User: How can a nanobody grip a protein surface where exposed hydrophobic side chains lie among charged ones? My target is a bacterial ATP-dependent DNA ligase, possibly a single domain of it.

Target: MRGDWWKWKLDPLAVDAVLVYAQSGSGRRASLFTDYTFAVWHDGALVPFCKAYSGLTDAELAEVDRFVRAHTLERFGPVRAVTPELVFEIGFEGIARSRRHKSGVAVRFPRILRWRRDKQPEGADHLSALEVLLGA

Starting nanobody: QVQLVQSGGGLVQAGGSLRLSCAASVRLLELISMGWYRQAPGKQRELVADIPDFIGINYADSGKGRFTISRDNAKNTVYLQMNRLKPEDTAVYYCHARLMRRGLEDAWGQGTQVTVSS

Modelled complex:
Amino acid sequence: MRGDWWKWKLDPLAVDAVLVYAQSGSGRRASLFTDYTFAVWHDGALVPFCKAYSGLTDAELAEVDRFVRAHTLERFGPVRAVTPELVFEIGFEGIARSRRHKSGVAVRFPRILRWRRDKQPEGADHLSALEVLLGA
Amino acid sequence: QVQLVQSGGGLVQAGGSLRLSCAASVRLLELISMGWYRQAPGKQRELVADIPDFIGINYADSGKGRFTISRDNAKNTVYLQMNRLKPEDTAVYYCHARLMRRGLEDAWGQGTQVTVSS
Repeated sequence: MRGDWWKWKLDPLAVDAVLVYAQSGSGRRASLFTDYTFAVWHDGALVPFCKAYSGLTDAELAEVDRFVRAHTLERFGPVRAVTPELVFEIGFEGIARSRRHKSGVAVRFPRILRWRRDKQPEGADHLSALEVLLGA
Repeated sequence: QVQLVQSGGGLVQAGGSLRLSCAASVRLLELISMGWYRQAPGKQRELVADIPDFIGINYADSGKGRFTISRDNAKNTVYLQMNRLKPEDTAVYYCHARLMRRGLEDAWGQGTQVTVSS
């Protein structure tokens, strides 16, 4: 077990998740869809567990915005449900049980770490991955 | 297929209150959104309220301030509390849910009549 103390740099709280909702930002970004909701798998269904607003470059934001506008499945007021194709690694600083969310968890300070262009939506994580992080 | 079983509704005088309930055949965590629609005679079905997770509750203007949508995850049930009812609220109310698997799947409840008398 060499390097146990360095392991802290390599064990971030993160999961791969699917983009399911997008909403236009508030204030200065009201013209772009930049308010994203991410989901993980449970029993063959995508279960939303967090929103994130940050972590993409301007070029990536523009590309996701184009995807959202072209692949809207349904509109719920200012919110669009999108085809579940895009996978992102979502990092967060903490995770706790929550009765407020259907997923049963709440994450602290979620952010997009990277766009997983190499993954199909079926390759995103399951709710069990979040439950493992709760126990860590 | 997701099944939605509605309860509640009925006849009430103007100014009264009703609570509609909708029980899902799956756990609510499997549903990406749930909501309520209504259809008055001669009109198209319209949104009343929905509760998509993490995006905030969306209320139609007609019931805003009077209607409250909520959920009980343990009972797989979503509620619509309707206060200060008006004759204009008379309609058949439908529970609606969406499930995302490879695309969106829709489910509708059977409908329940709400009648608000003067």

Advisor: It has to cover the nonpolar patches without burying charges unpaired. Every structure and binding outcome here is predicted from a modelled interface, and none is measured. Mutations are always the binder's, and numbering runs sequentially along each chain, without an antibody scheme.

User: Binder Glu30 sits near the like-charged target Asp43, while Arg98 and Arg102 in CDR3 form salt bridges with target Glu74 and Glu122. Where does Glu30Lys + Arg98Tyr + Arg102Glu land relative to the start?

Advisor: Below it in predicted binding, with no reliable pose. Losing both bridges may outweigh any relief near Asp43, though the effects can't be separated.

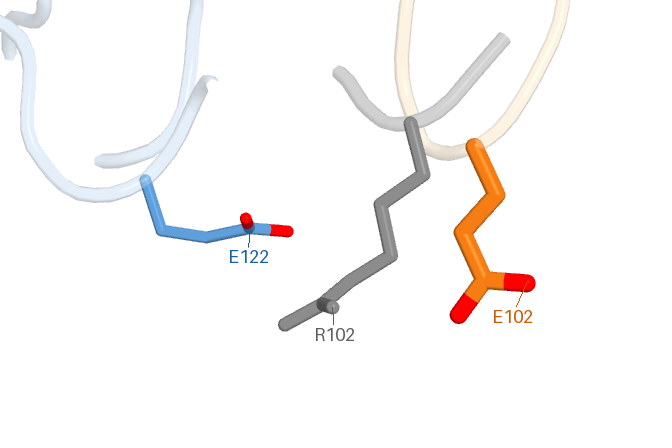
Arg102Glu overlaid on the earlier pose near target Glu122, with the old side chain gray, the new one orange and the target blue. Only one of the repeated predictions is pictured each time, with dashes for its possible hydrogen bonds; some don't hold up in repeat predictions, and the text doesn't count them.

User: Binder Arg101 hydrogen-bonds to the backbone of target Asp43 and Gly44. Should I expect Arg101Thr to boost binding?

Advisor: No, expect essentially no change, so the start stays. Threonine only grazes the target around Gly44 and Ala45, suggesting those hydrogen bonds add little.

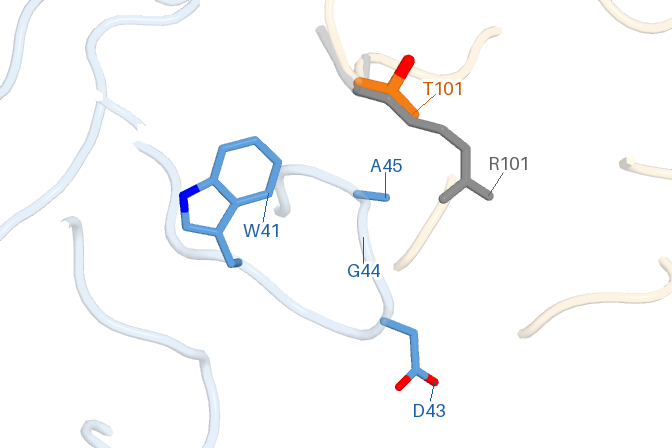
Arg101Thr beside target Trp41, Asp43, Gly44 and Ala45.

User: In CDR1, Leu29 rests against target His42, Val47 and Lys102. What does Leu29Asn do to binding?

Advisor: Predicted binding weakens, and the pose is uncertain. A polar amide probably covers this patch less well than leucine.

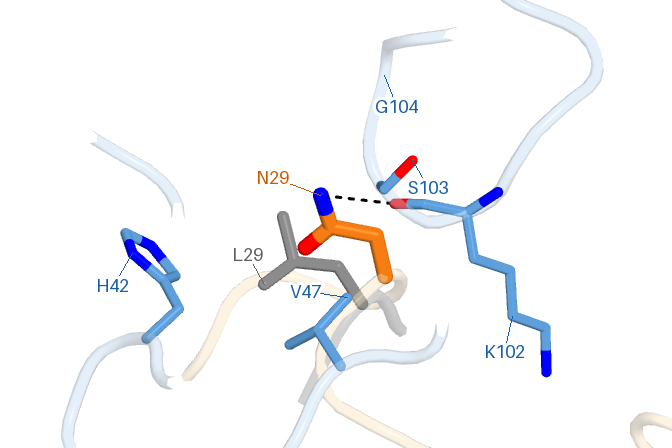
Leu29Asn beside target His42, Val47 and Lys102.

User: Binder Ile55 contacts target Val79, and binder Leu104 contacts target Leu73. Is Ile55Phe + Leu104Phe neutral?

Advisor: No, it's predicted to be detrimental, with no clear placement. Either ring, or both, may be too bulky.

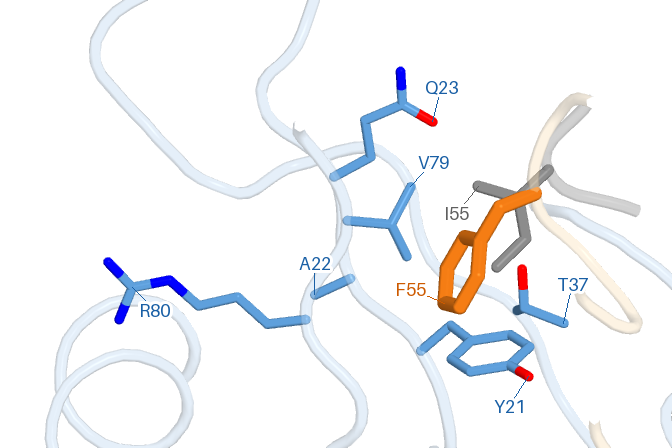
Ile55Phe overlaid on the earlier pose near target Tyr21 and Val79.

User: Does Leu104Asn, changing only that partner of target Leu73, outperform the start?

Advisor: No, it's predicted to underperform. No dependable pose emerges, but Leu73 plausibly needs a nonpolar neighbour.

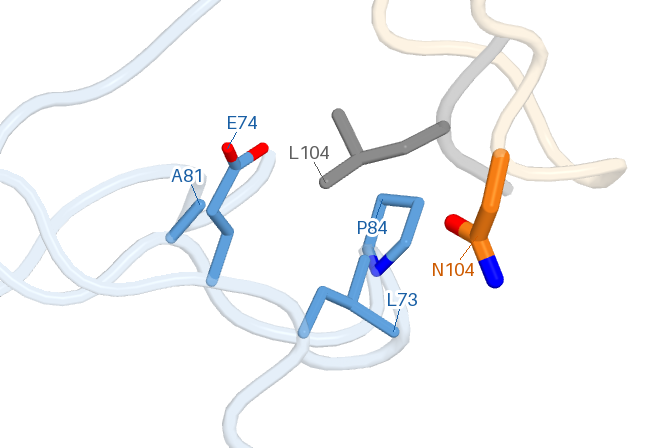
Leu104Asn beside target Leu73 and Glu74.

User: Binder Pro52 has no steady contact, Arg98 pairs with target Glu74, and Arg101 bonds to the target backbone. Where does Pro52Asn + Arg98Leu + Arg101Thr land relative to the start?

Advisor: Far above it in the predictions, becoming the best design so far. The pose shifts: binder Leu98, Ile32 and Phe54 gather on target Phe76, which Asn52 brushes, and Thr101 meets target Ala45. Binder Leu29 takes over from Leu28 in making a backbone hydrogen bond to target Lys102, while the Arg27 hydrogen bond and Leu29 packing with target His42 are lost.

Burying the Phe76 ring may more than repay the lost salt bridge. No single mutation earns the credit, and Arg101Thr alone looks neutral.

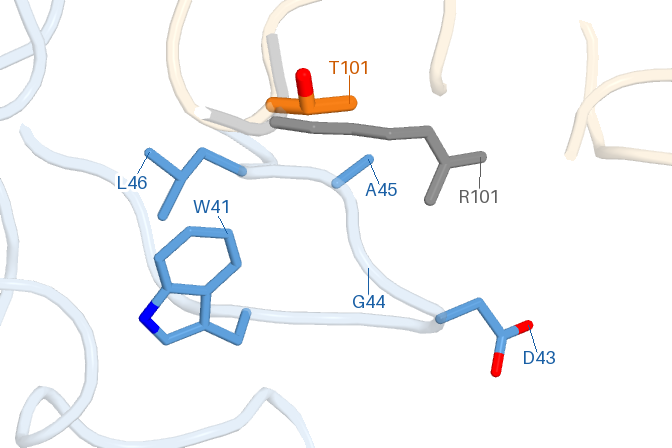
Arg101Thr beside target Gly44, Ala45 and Leu46.

User: In CDR2, Phe54 now lies against target Tyr21, Phe76 and Val79. Should I expect Phe54Val to boost binding?

Advisor: Yes, a boost is predicted, and it carries forward. Valine keeps the same partners. Binder Leu29 gains contact with target Val47 and binder Glu30 with target His42, while binder Ile32 leaves Tyr21. The smaller side chain may let the loops settle better.

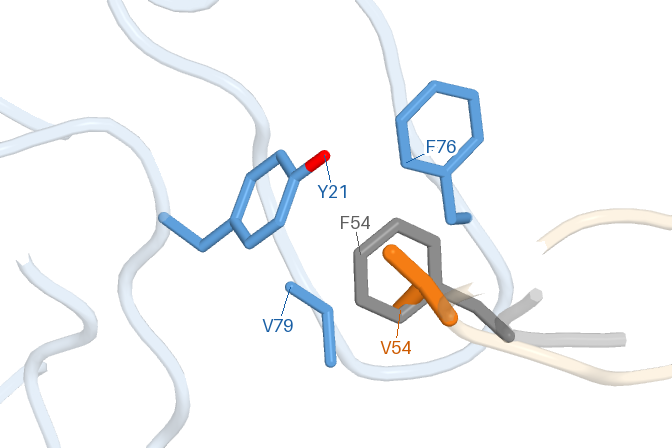
Phe54Val beside target Tyr21, Phe76 and Val79.

User: Binder Gly103 just skims target Leu73 and Pro84. What consequence does Gly103Glu have?

Advisor: Predicted binding becomes much weaker, without a settled pose. The loop may need glycine's flexibility, or lack room for a charged side chain beside these nonpolar residues.

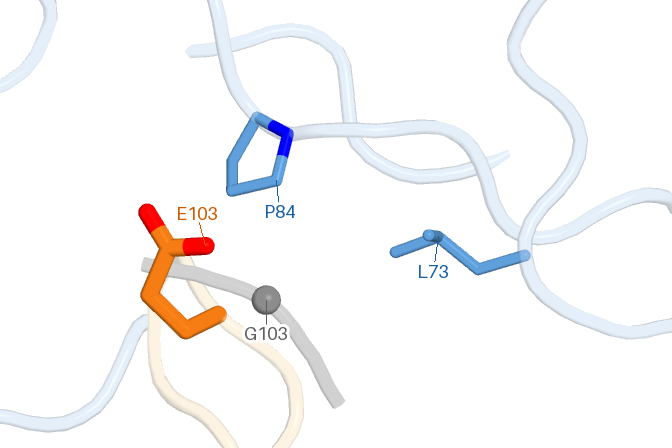
Gly103Glu overlaid on the earlier pose near target Leu73 and Pro84.

User: Next to that glycine, Leu104 touches target Leu73 and Glu74, while binder Leu29 touches target Val47 and Lys102. Is Leu29Arg + Gly103Ser + Leu104Phe neutral?

Advisor: No, it's predicted to be highly detrimental, and the placement is unclear. Arginine might repel Lys102, and the other mutations might crowd CDR3.

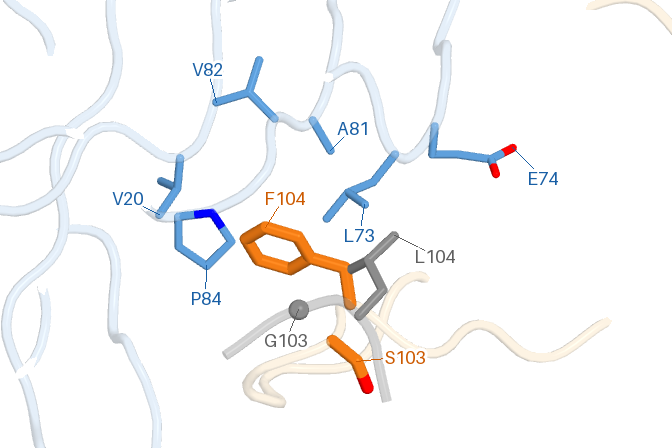
Leu104Phe and Gly103Ser near target Leu73, Glu74 and Pro84.

User: Binder Val54 sits on target Tyr21, Phe76 and Val79, and Leu104 on target Leu73 and Glu74. Does Val54Ile + Leu104Lys outperform the best design so far?

Advisor: No, it's predicted to underperform badly. Isoleucine keeps the same partners, and lysine still touches Leu73 while adding a salt bridge to Glu74. The contacts don't explain the drop.

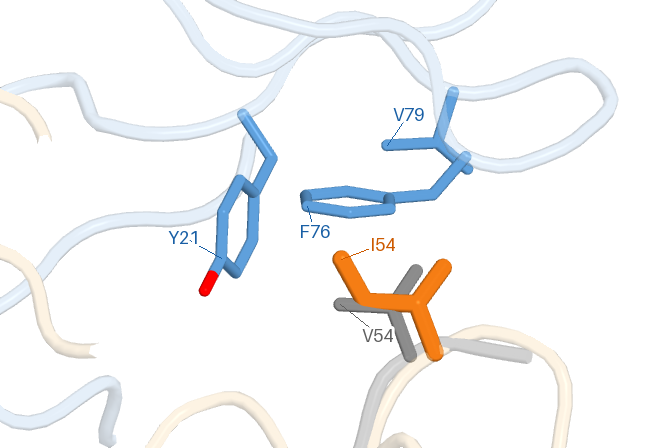
Val54Ile beside target Tyr21, Phe76 and Val79.

User: Binder Leu29 leans on target Val47 and Lys102. Where does Leu29Trp land relative to the best design so far?

Advisor: Below it, as modelled. Tryptophan also reaches target His42 and Leu127, but binder Leu31 loses its backbone hydrogen bond to Lys102, and binder Arg71 comes near that like charge. The ring seems to gain contact at its neighbours' expense.

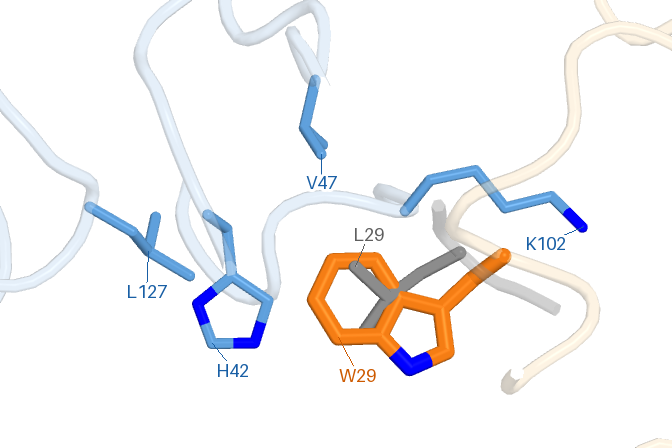
Leu29Trp beside target His42, Val47, Lys102 and Leu127.

User: Binder Arg102 forms a salt bridge with target Glu122. Should I expect Arg102Asp to boost binding?

Advisor: No, expect a steep decline. There is no trustworthy pose, but reversing the charge probably turns attraction into repulsion.

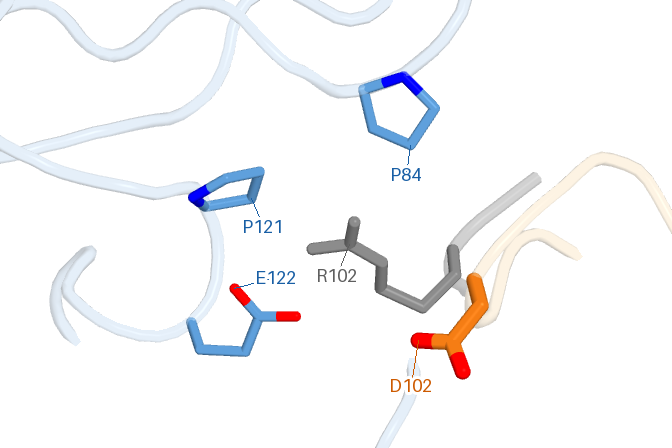
Arg102Asp overlaid on the earlier pose near target Pro84, Pro121 and Glu122.

User: What happens to binding with Leu104Val, which shortens the side chain lying on target Leu73 and Glu74?

Advisor: It's predicted to become much weaker. Valine keeps both partners and binder Glu30 gains a hydrogen bond to target His42, but binder Met100 loses Leu73. Leucine's length and shape may support the packing of the surrounding loop.

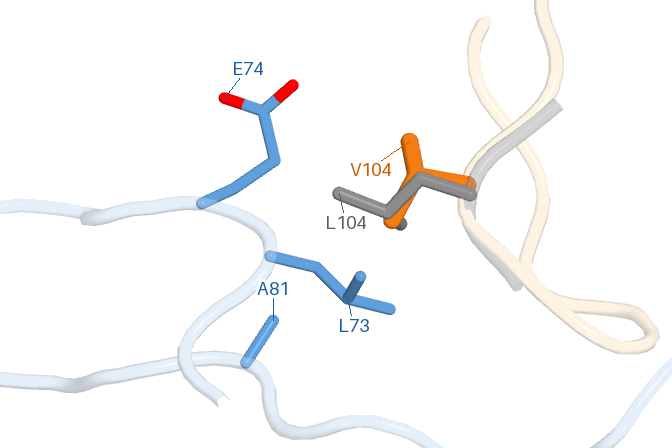
Leu104Val beside target Leu73, Glu74 and Ala81.

User: Binder Glu30 touches target His42 close to Asp43, and the backbone of binder Leu31 bonds to target Lys102. Is Glu30Ile + Leu31Phe neutral?

Advisor: No, it's predicted to be beneficial, and both mutations carry forward. Ile30 rests on target Ala45, while Phe31 keeps the backbone bond. Trading charge repulsion for a nonpolar contact is a plausible reason, though neither mutation appears alone.

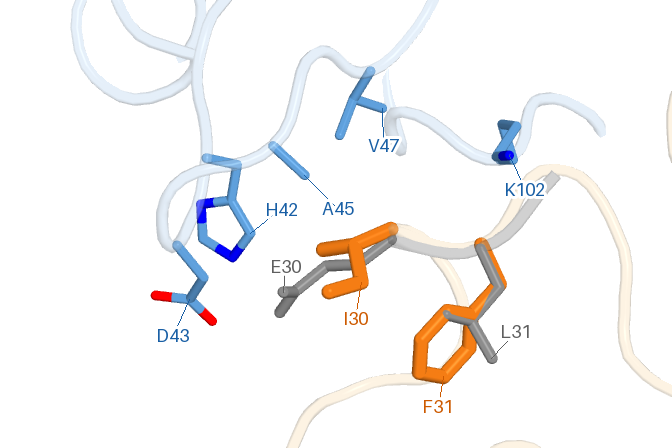
Glu30Ile + Leu31Phe near target His42, Asp43, Ala45 and Lys102.

User: Target Lys102 bonds to binder Phe31 and forms a salt bridge with binder Asp53. Binder Met100 nestles among target Val20, Leu46, Leu73 and Pro84. Does Phe31Arg + Asp53Asn + Met100Tyr outperform the best design so far?

Advisor: No, it's predicted to fall far short, with no reliable pose. Possible causes include the lost bridge, a new positive charge near Lys102 and a rigid ring replacing flexible methionine.

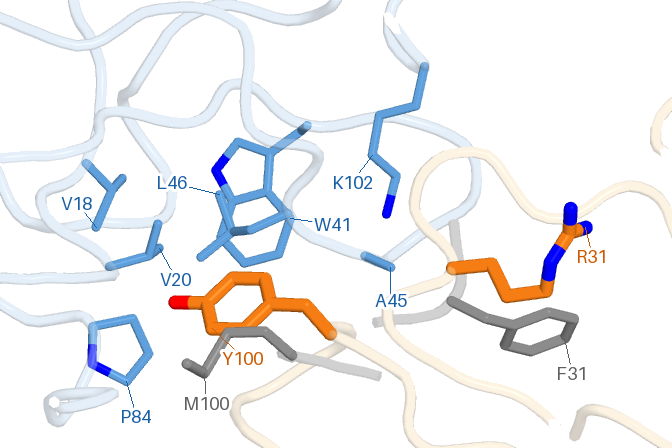
Met100Tyr and Phe31Arg overlaid on the earlier pose near target Val20, Leu46, Pro84 and Lys102.

User: Binder Arg27 grazes target His42, Val54 covers the patch around target Phe76, and Arg102 pairs with target Glu122. Where does Arg27Lys + Val54Ala + Arg102Tyr land?

Advisor: Far below the best design so far in predicted binding, with its placement unresolved. Tyrosine cannot keep the salt bridge and alanine may be too small, but their shares are unknown.

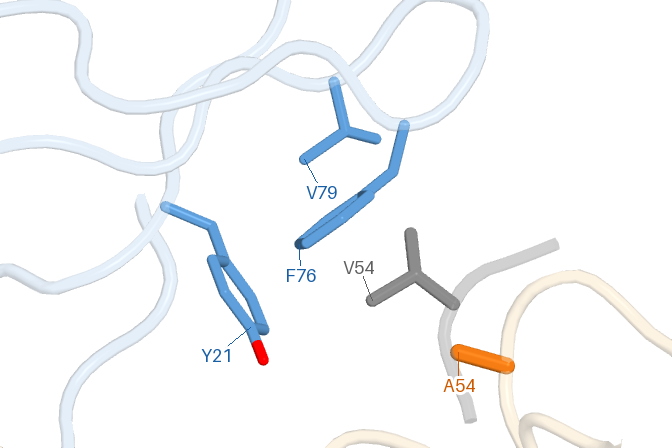
Val54Ala overlaid on the earlier pose near target Tyr21, Phe76 and Val79.

User: Which design is best overall?

Advisor: Glu30Ile + Leu31Phe + Pro52Asn + Phe54Val + Arg98Leu + Arg101Thr, which has a confidently modelled interface and is predicted to bind far better than the start.

Its sequence: QVQLVQSGGGLVQAGGSLRLSCAASVRLLIFISMGWYRQAPGKQRELVADINDVIGINYADSGKGRFTISRDNAKNTVYLQMNRLKPEDTAVYYCHALLMTRGLEDAWGQGTQVTVSS

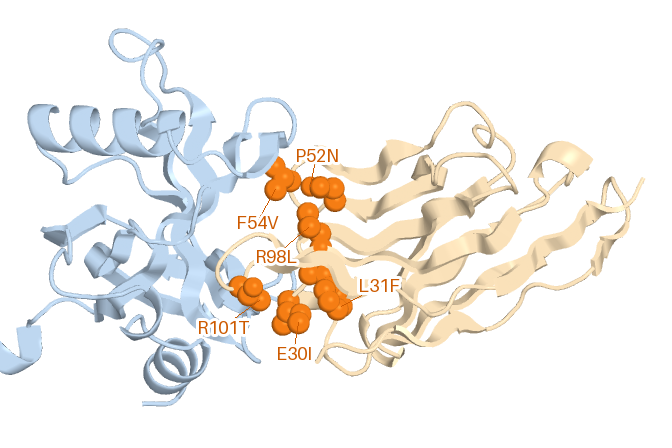
The final complex, with the target pale blue, the binder pale orange and side chains that differ from the start as orange spheres.

User: What does this target want from a binder?

Advisor: The predictions favor aliphatic side chains around target Phe76, supplied by binder Ile32, Val54, Ile55 and Leu98, with valine preferred to phenylalanine at 54. Binder Met100 and Leu104 cover the patch around target Leu73, and Met100 also pairs backbones with target Leu46. In CDR1, they favor leucine at 29 and, less certainly, a nonpolar residue at 30.

Around these patches, they favor matched polar partners: binder Arg102 for target Glu122, and binder Asp53 and the backbone at 31 for target Lys102. They argue against acidic residues at binder 102 or 103, and against making Leu29 polar or bulkier, or Leu104 polar or shorter. Fit appears to matter more than extra contacts.